The target is endoribonuclease L-PSP from Alphaproteobacteria.

Target sequence: MTAPPLSASRCADSLVFTSGQLARGDDGEIVPGGIEAQAERALANLVRVLASEGCTPRDVVKVTAWLTDARHGAAFNAAYVRVFGDPYPARSTVVSALLAPDALVEVEAVAKRP

Starting antibody Fv, numbered sequentially along each chain: VH: QVQLVQSGAEVKKPGASVKVSCKAFGYTDTHHFIHWVRQAPGQGLEWVGWILPLFGITNYAQKFQGRVTMTRDTSISTAYMELSRLRSDDTAVYYCARQEKDEDGVRYLDYWGQGTMVTVSS VL: DIQMTQSPSSVSASVGDRVTIACRASQSISKSLNWYQQRPGKAPQLLIYAASTLQSGVPSRFSGSGSGTDFTLTINSLQPEDFATYYCQQSYSVNYTFGGGTKLEIK

Co-folded model of the target and the binder:
Amino acid sequence: MTAPPLSASRCADSLVFTSGQLARGDDGEIVPGGIEAQAERALANLVRVLASEGCTPRDVVKVTAWLTDARHGAAFNAAYVRVFGDPYPARSTVVSALLAPDALVEVEAVAKRP
Amino acid sequence: QVQLVQSGAEVKKPGASVKVSCKAFGYTDTHHFIHWVRQAPGQGLEWVGWILPLFGITNYAQKFQGRVTMTRDTSISTAYMELSRLRSDDTAVYYCARQEKDEDGVRYLDYWGQGTMVTVSS
Amino acid sequence: DIQMTQSPSSVSASVGDRVTIACRASQSISKSLNWYQQRPGKAPQLLIYAASTLQSGVPSRFSGSGSGTDFTLTINSLQPEDFATYYCQQSYSVNYTFGGGTKLEIK
């Protein structure tokens, strides 16, 4: 598939908006290992985009997550808690099909940049 | 109280590699960027790059791309900088420093390690 | 990269003097400008962050000002311990850069 028509992130004033992050490895494929591996990789990819804008998870004000199955919630939360910590960003988490085959999770963030 | 303690001085020959460590005391979280800054004798400060210990995300100054590798071991609160293919003009004191942020998001380096002298000579 | 130009490169002054050090950025960096003091043989120490905010423990004789591209560090009533090298540094970019330094020497 050719590169999708989207930016990894865009800024408006002090706000940074990321695109949805999937658990893609360096080869562009969804990593093996089920929801535990995918949650960790998707969140790592999210943090990488944030860092390219000078942000850390502590700068995030809103997270949106899509899971393919409600039973993935606990594993996603375990990884999420390690990444964001208190005070947590505002969050929406829903069950939804994802466009990428094999993807179990997609996550995006809005962060405040200086 | 926060403290960064670096490994001891190193003497290396041209072409070798050096790995400097920076151990953090007084905090354990992985969400502070650790910067590396060097200072050649009699010269100013030169930024080398940073690592975010969370997931090991790195960013290097273009001058050092391909020669520097920054890593970390979060279990011992330690960051590392490895510089390869050393040459005499890499002789410098290498500092690690912790990034902090104010309420408006302005970033700064609040705690610095004591520095590690790396001497590259024939 | 954002270039930081410090002036002067050195200054000779007496205890009690007022000293002003300038720092200019090659583009607007808003208030993302920090100042560090480095005494001989020591690591740099944070002095001022966000252009004008003094780090905890820094004496009130130090002050910083500026926004955008032009910034100033002022030391009122210079003390013996203030003889050091001073560096400005921008943190606007994810790629940090430092000024060339200003060495403050006793006259």

All structures and effects on binding described here are computational predictions rather than measurements.

## Variant 1: H:G105H

Binding after the heavy-chain mutation H:G105H is predicted to be stronger (binder residues carry H: or L:, and target residues have no prefix). The original glycine in CDR-H3 only grazes P114. Histidine packs against D59, K112 and R113, and hydrogen-bonds to D59 and the backbone of K112, while H:K101 gains a hydrogen bond to the backbone of R58. The imidazole ring probably suits this polar patch because it fills space while offering hydrogen-bonding groups. This variant becomes the current lead.

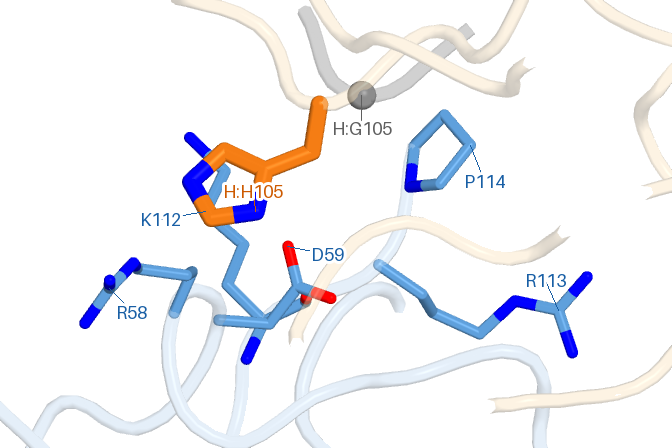
H:G105H near R58, D59, K112, R113 and P114, with the old side chain in gray, the new one in orange and target residues in blue. In every panel, a dashed line is a polar contact in that particular model; the text follows the consensus of the predictions, so the two can differ.

## Variant 2: H:F33H

H:F33H leaves the antibody a much weaker binder in the prediction. In CDR-H1, the phenylalanine lies against A51, C55 and T56, whereas the histidine variant cannot be placed reliably on the target. A smaller, more polar ring may be a poor match for this uncharged surface. The current lead is retained.

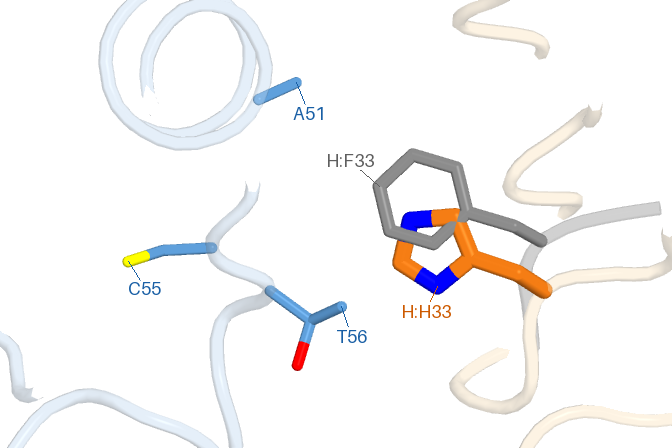
H:F33H beside target residues A51, C55 and T56.

## Variant 3: H:F55H

The binder is altered by H:F55H, and its predicted grip on the target is greatly loosened. H:F55, in CDR-H2, covers a hydrophobic patch formed by the helical residues L43, A44, V47 and V83. With histidine, no dependable complex emerges. These target side chains offer no hydrogen-bonding partners, so burying an imidazole among them is presumably costly. The phenylalanine stays.

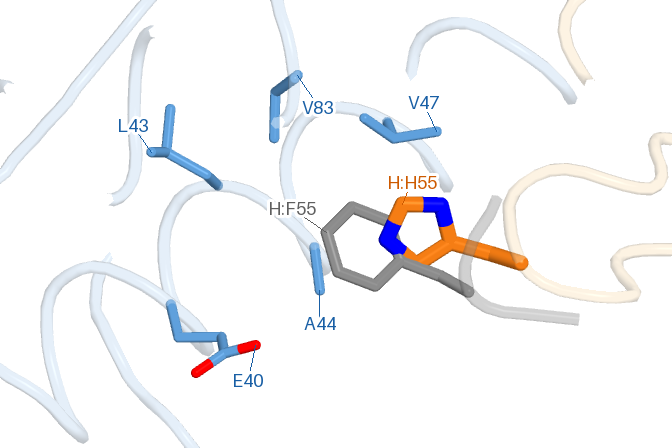
H:F55H with target residues E40, L43, A44, V47 and V83.

## Variant 4: H:H31I

Modelled binding after H:H31I is much weaker. The CDR-H1 histidine rests on P57 and R58 and hydrogen-bonds to the backbone of V83, but isoleucine keeps only the contact with R58. Farther away, R113 loses its packing with H:H105 and its hydrogen bond to the backbone of L:Y92. A branched, nonpolar side chain seems unable to span the gap between the R58 region and V83, and the mutation is discarded.

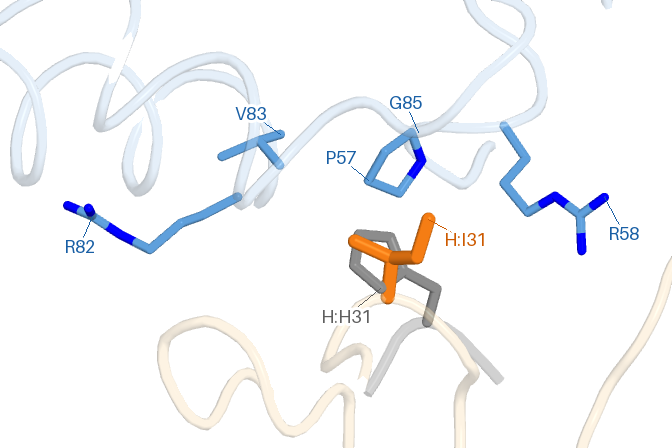
H:H31I among target residues P57, R58, R82, V83 and G85.

## Variant 5: H:K101E

H:K101E is predicted to leave the Fv a far weaker binder. The CDR-H3 lysine forms a salt bridge with D59 and a hydrogen bond to the backbone of R58. Glutamate instead hydrogen-bonds to T56 and packs against R58, placing its negative charge close to D59. Neighbouring contacts also shift: H:E100 gains a salt bridge with R58, but H:H31 loses its packing on P57 and R58. Repulsion from D59 is a plausible main cause of the loss, and the lysine is kept.

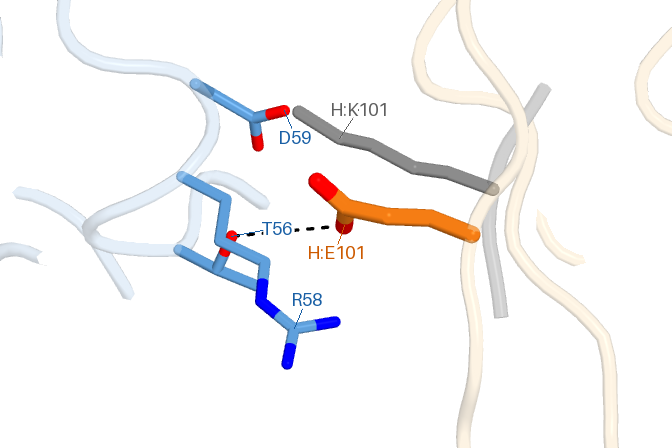
H:K101E next to target residues T56, R58 and D59.

## Variant 6: H:F55I/H:D104Q/L:Y92A

The binder receives H:F55I/H:D104Q/L:Y92A, and its computed hold on the target becomes far looser. In the current lead, H:F55 covers the helical patch, H:D104 makes only marginal contact with P114, and the backbone of L:Y92 in CDR-L3 hydrogen-bonds to R113. The variant has no trustworthy bound arrangement to compare with these. Losing the aromatic ring at H:55 may contribute, although the mutations cannot be judged separately. None is carried forward.

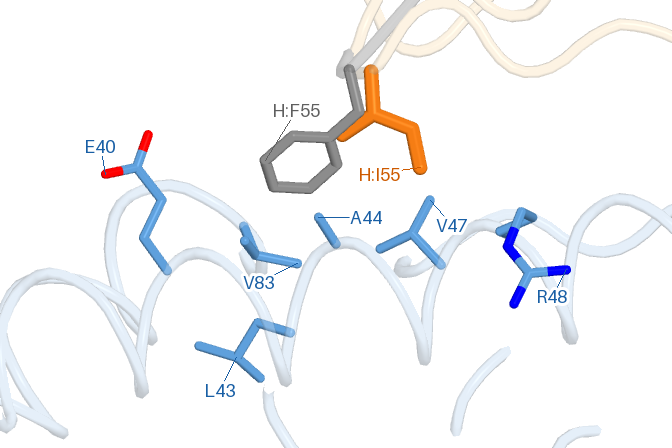
H:F55I with target residues E40, L43, A44, V47, R48 and V83.

## Variant 7: H:F55M

Binding after H:F55M is expected to be much weaker. Methionine still touches A44 and V47 but no longer reaches L43 or V83, and a new contact between H:L52 and T56 does not compensate. Hydrophobicity alone therefore appears insufficient, probably because a narrow, flexible chain covers less of the patch than a broad ring. The current lead is unchanged.

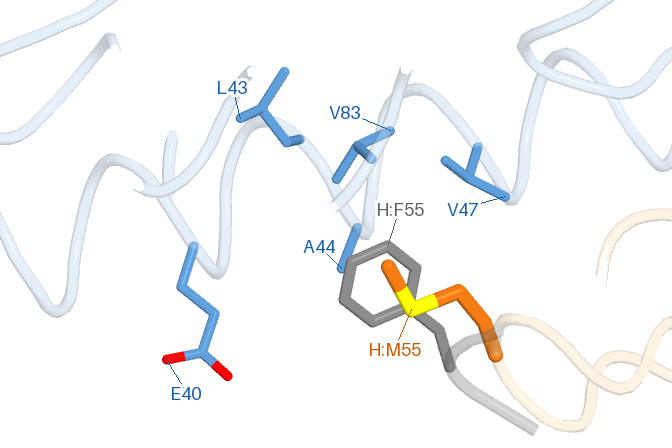
H:F55M facing target residues E40, L43, A44, V47 and V83.

## Variant 8: H:H31I/H:K101Y/H:H105R

H:H31I/H:K101Y/H:H105R yields a much weaker predicted binder. The mutations replace the side chains that hydrogen-bond to the backbones of V83, R58 and K112, including those that engage D59 from H:101 and H:105. The resulting position on the target is too uncertain to interpret. H:H31I is already damaging alone, so the result says little about tyrosine or arginine individually. The combination is set aside.

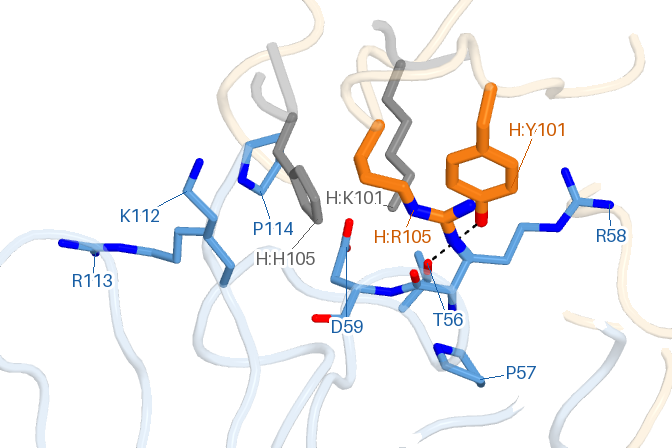
H:H105R and H:K101Y with target residues T56 to D59 and K112 to P114.

## Variant 9: H:F33I/H:L52M/L:V94L

The Fv is altered by H:F33I/H:L52M/L:V94L. Its modelled grip is thereby loosened. Isoleucine at H:33 retains T56 but gives up A51 and C55. Methionine at H:52 packs against V47, T56 and P57, where leucine made little contact, and the side chain at L:94 moves from E53 to G54. Meanwhile, H:W50 loses A51, H:L54 exchanges V47 and P57 for V83, and H:E100 gains a salt bridge with R58. The lost packing around A51 may outweigh the gains, but no single mutation can be blamed. The current lead stands.

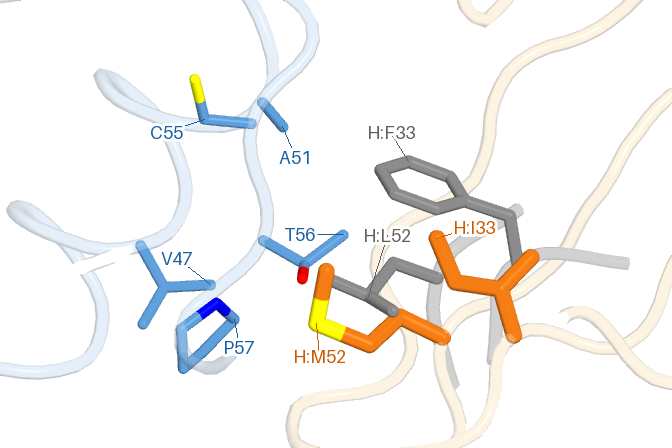
H:F33I and H:L52M near target residues V47, A51, C55, T56 and P57.

## Variant 10: H:F55N

Predicted binding after H:F55N is far weaker. A small polar amide replaces the ring that covers L43, A44, V47 and V83, and no credible binding mode is found. Together with the histidine and methionine variants, this suggests that the patch needs both breadth and nonpolar character. H:F55 is again retained.

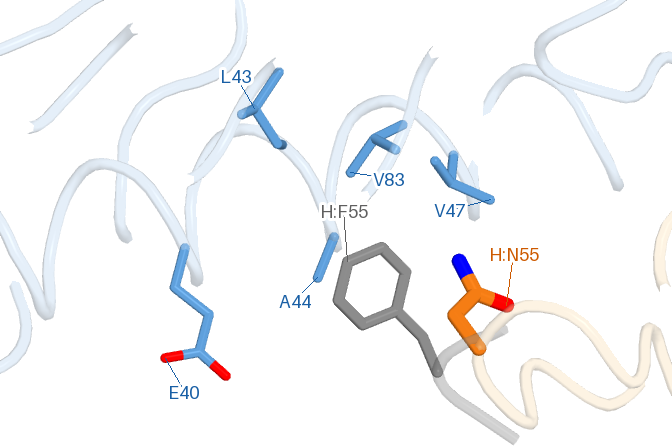
H:F55N alongside target residues E40, L43, A44, V47 and V83.

## Variant 11: H:H31R/H:R107K/L:S32N

H:H31R/H:R107K/L:S32N leaves the antibody a stronger binder by prediction. Arginine at H:31 keeps P57 and R58 and reaches F84, although the hydrogen bond to V83 is lost. Lysine at H:107, in CDR-H3, preserves the salt bridge with D59 and the hydrogen bond to the backbone of G54. It gives up packing on G54 and P114, but no longer holds a positive charge close to R113. In CDR-L1, asparagine at L:32 settles against P114, which serine scarcely reached.

Elsewhere, H:L54 gains V83 and H:E100 pairs with R58, while H:H105 loses its packing on R113. H:K101 loses both its hydrogen bond to R58 and its salt bridge with D59, so that bridge appears dispensable here. Longer reach and reduced repulsion could both help, but their contributions are not isolated. All three mutations join H:G105H in the current lead.

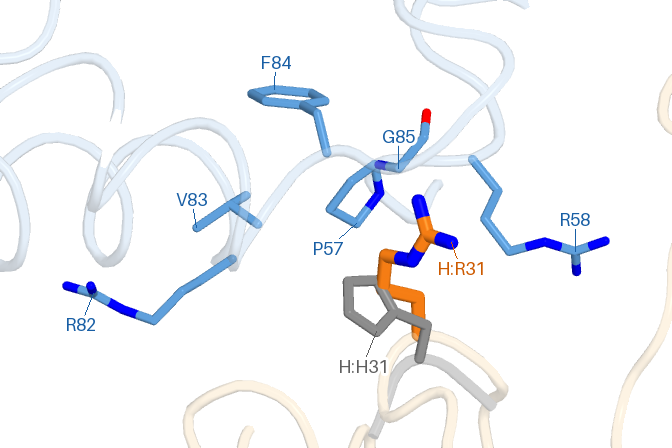
H:H31R with target residues P57, R58 and R82 to G85.

## Variant 12: H:R31N

The binder is changed by H:R31N, which greatly loosens its predicted hold. Asparagine maintains packing on P57 and R58 and restores the hydrogen bond to the backbone of V83, but does not reach F84. H:F33 also loses G54, and H:L54 loses P57. Since asparagine makes much the same contacts as the original histidine, the size of the loss is not fully explained, although its smaller bulk may matter. Arginine remains.

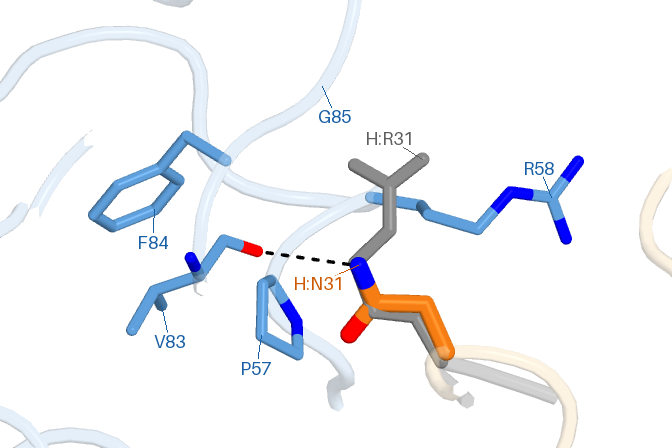
H:R31N near target residues P57, R58, V83, F84 and G85.

## Variant 13: H:H105M

Binding after H:H105M is computed to be much weaker. Methionine packs more widely than histidine, adding R113 and P114 to D59 and K112, but forfeits the hydrogen bonds to D59 and the backbone of K112. The contact between H:F33 and G54 also disappears. Histidine's advantage over both glycine and methionine suggests that hydrogen bonding matters more here than simply filling space, and it is kept.

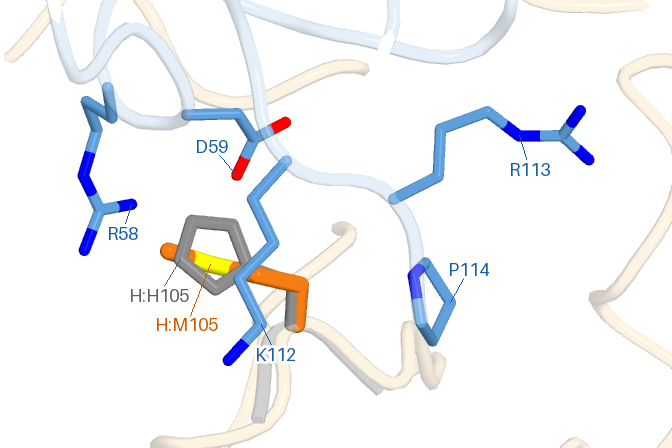
H:H105M among target residues R58, D59, K112, R113 and P114.

## Variant 14: H:R31S/H:H105R/L:Y92D

H:R31S/H:H105R/L:Y92D is expected to leave a far weaker binder. The side chain spanning P57, R58 and F84 is shortened, the histidine bonded to D59 and K112 is replaced, and an acid takes the place of a tyrosine that only brushes R113 and P114. No reliable complex is obtained. The sensitivity of H:31 and H:105 to single mutations makes both plausible contributors, but the cause is unresolved. The current lead is unaffected.

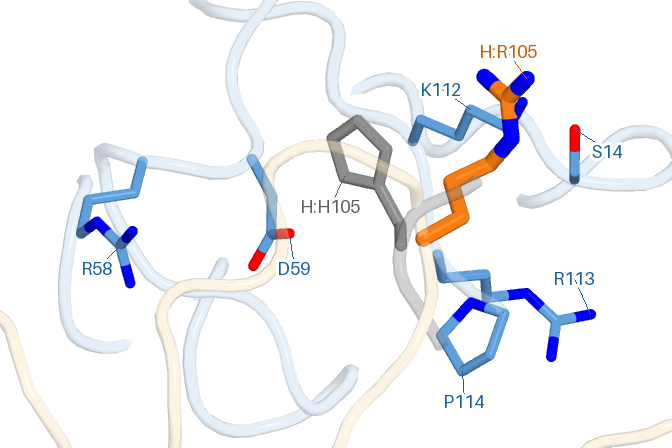
H:H105R, with the variant superimposed on the earlier design's pose, near target residues S14, R58, D59, K112, R113 and P114.

## Variant 15: H:F33Y

The antibody is altered by H:F33Y, and its modelled grip slackens greatly. Phenylalanine contacts A51, G54, C55 and T56, whereas tyrosine retains only T56. In addition, H:L54 loses V47 and P57, and L:V94 loses E53. Such widespread change from an added hydroxyl suggests a closely fitted site with little tolerance for extra length or polarity. The mutation is not adopted.

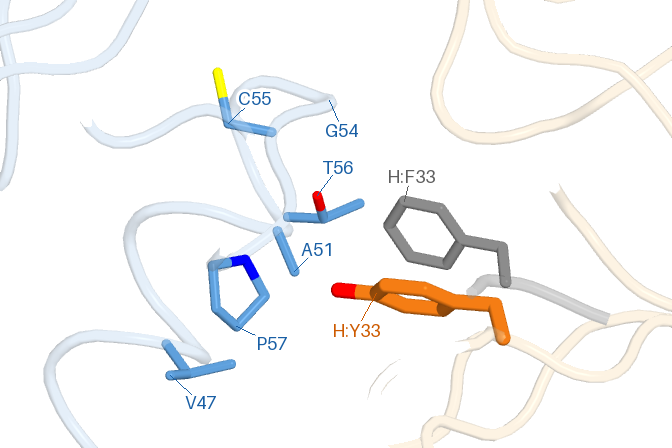
H:F33Y with target residues V47, A51 and G54 to P57.

## Variant 16: H:V106T

Binding after H:V106T is predicted to be stronger. Valine and threonine both make only glancing contact with P114, so the contacts do not explain the gain. Threonine has a similar shape with a hydroxyl in place of a methyl group, which might favor the solvation or conformation of CDR-H3. The mutation enters the current lead.

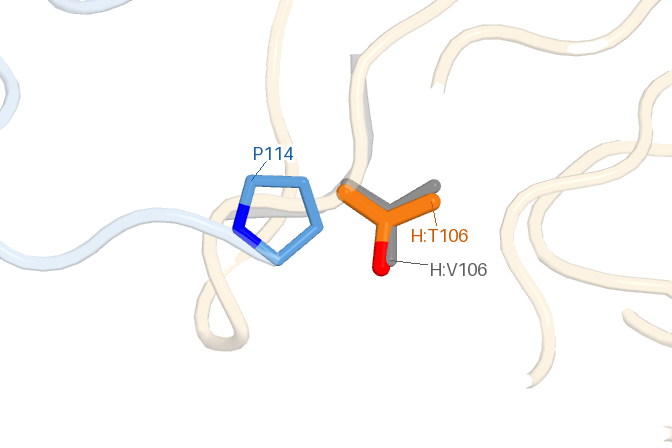
H:V106T beside target residue P114.

## The resulting design

The best design overall is variant 16, which carries H:H31R/H:G105H/H:V106T/H:R107K/L:S32N. It is predicted to bind far better than the starting Fv, and its interface is modelled with confidence.

Final sequence: VH: QVQLVQSGAEVKKPGASVKVSCKAFGYTDTRHFIHWVRQAPGQGLEWVGWILPLFGITNYAQKFQGRVTMTRDTSISTAYMELSRLRSDDTAVYYCARQEKDEDHTKYLDYWGQGTMVTVSS VL: DIQMTQSPSSVSASVGDRVTIACRASQSISKNLNWYQQRPGKAPQLLIYAASTLQSGVPSRFSGSGSGTDFTLTINSLQPEDFATYYCQQSYSVNYTFGGGTKLEIK

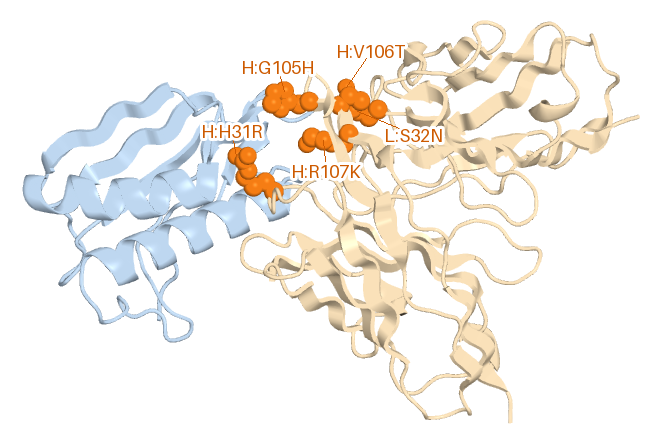
The whole final complex, with the target in pale blue, the binder in pale orange and the side chains that differ from the start as orange spheres.

## What the target favors

The predictions favor a hydrophobic core built on phenylalanine at H:55, over L43, A44, V47 and V83, and at H:33, over A51 and G54 to T56. H:W50, H:L54 and H:I57 supply surrounding packing, although they are not tested by mutation. Polar or narrower replacements fare poorly at H:55, as do histidine and tyrosine at H:33.

Beside this core, the predictions favor well-placed polar side chains around R58 and D59. Histidine at H:105 hydrogen-bonds to D59 and the backbone of K112, lysine at H:107 engages D59 and the backbone of G54, and H:E100 pairs with R58. At H:31, a long arginine reaching from P57 and R58 to F84 is preferred to asparagine, and isoleucine falls well short of the original histidine. The changes to avoid are replacing either core phenylalanine, placing an acid at H:101 next to D59, and trading the hydrogen bonds at H:105 for nonpolar bulk.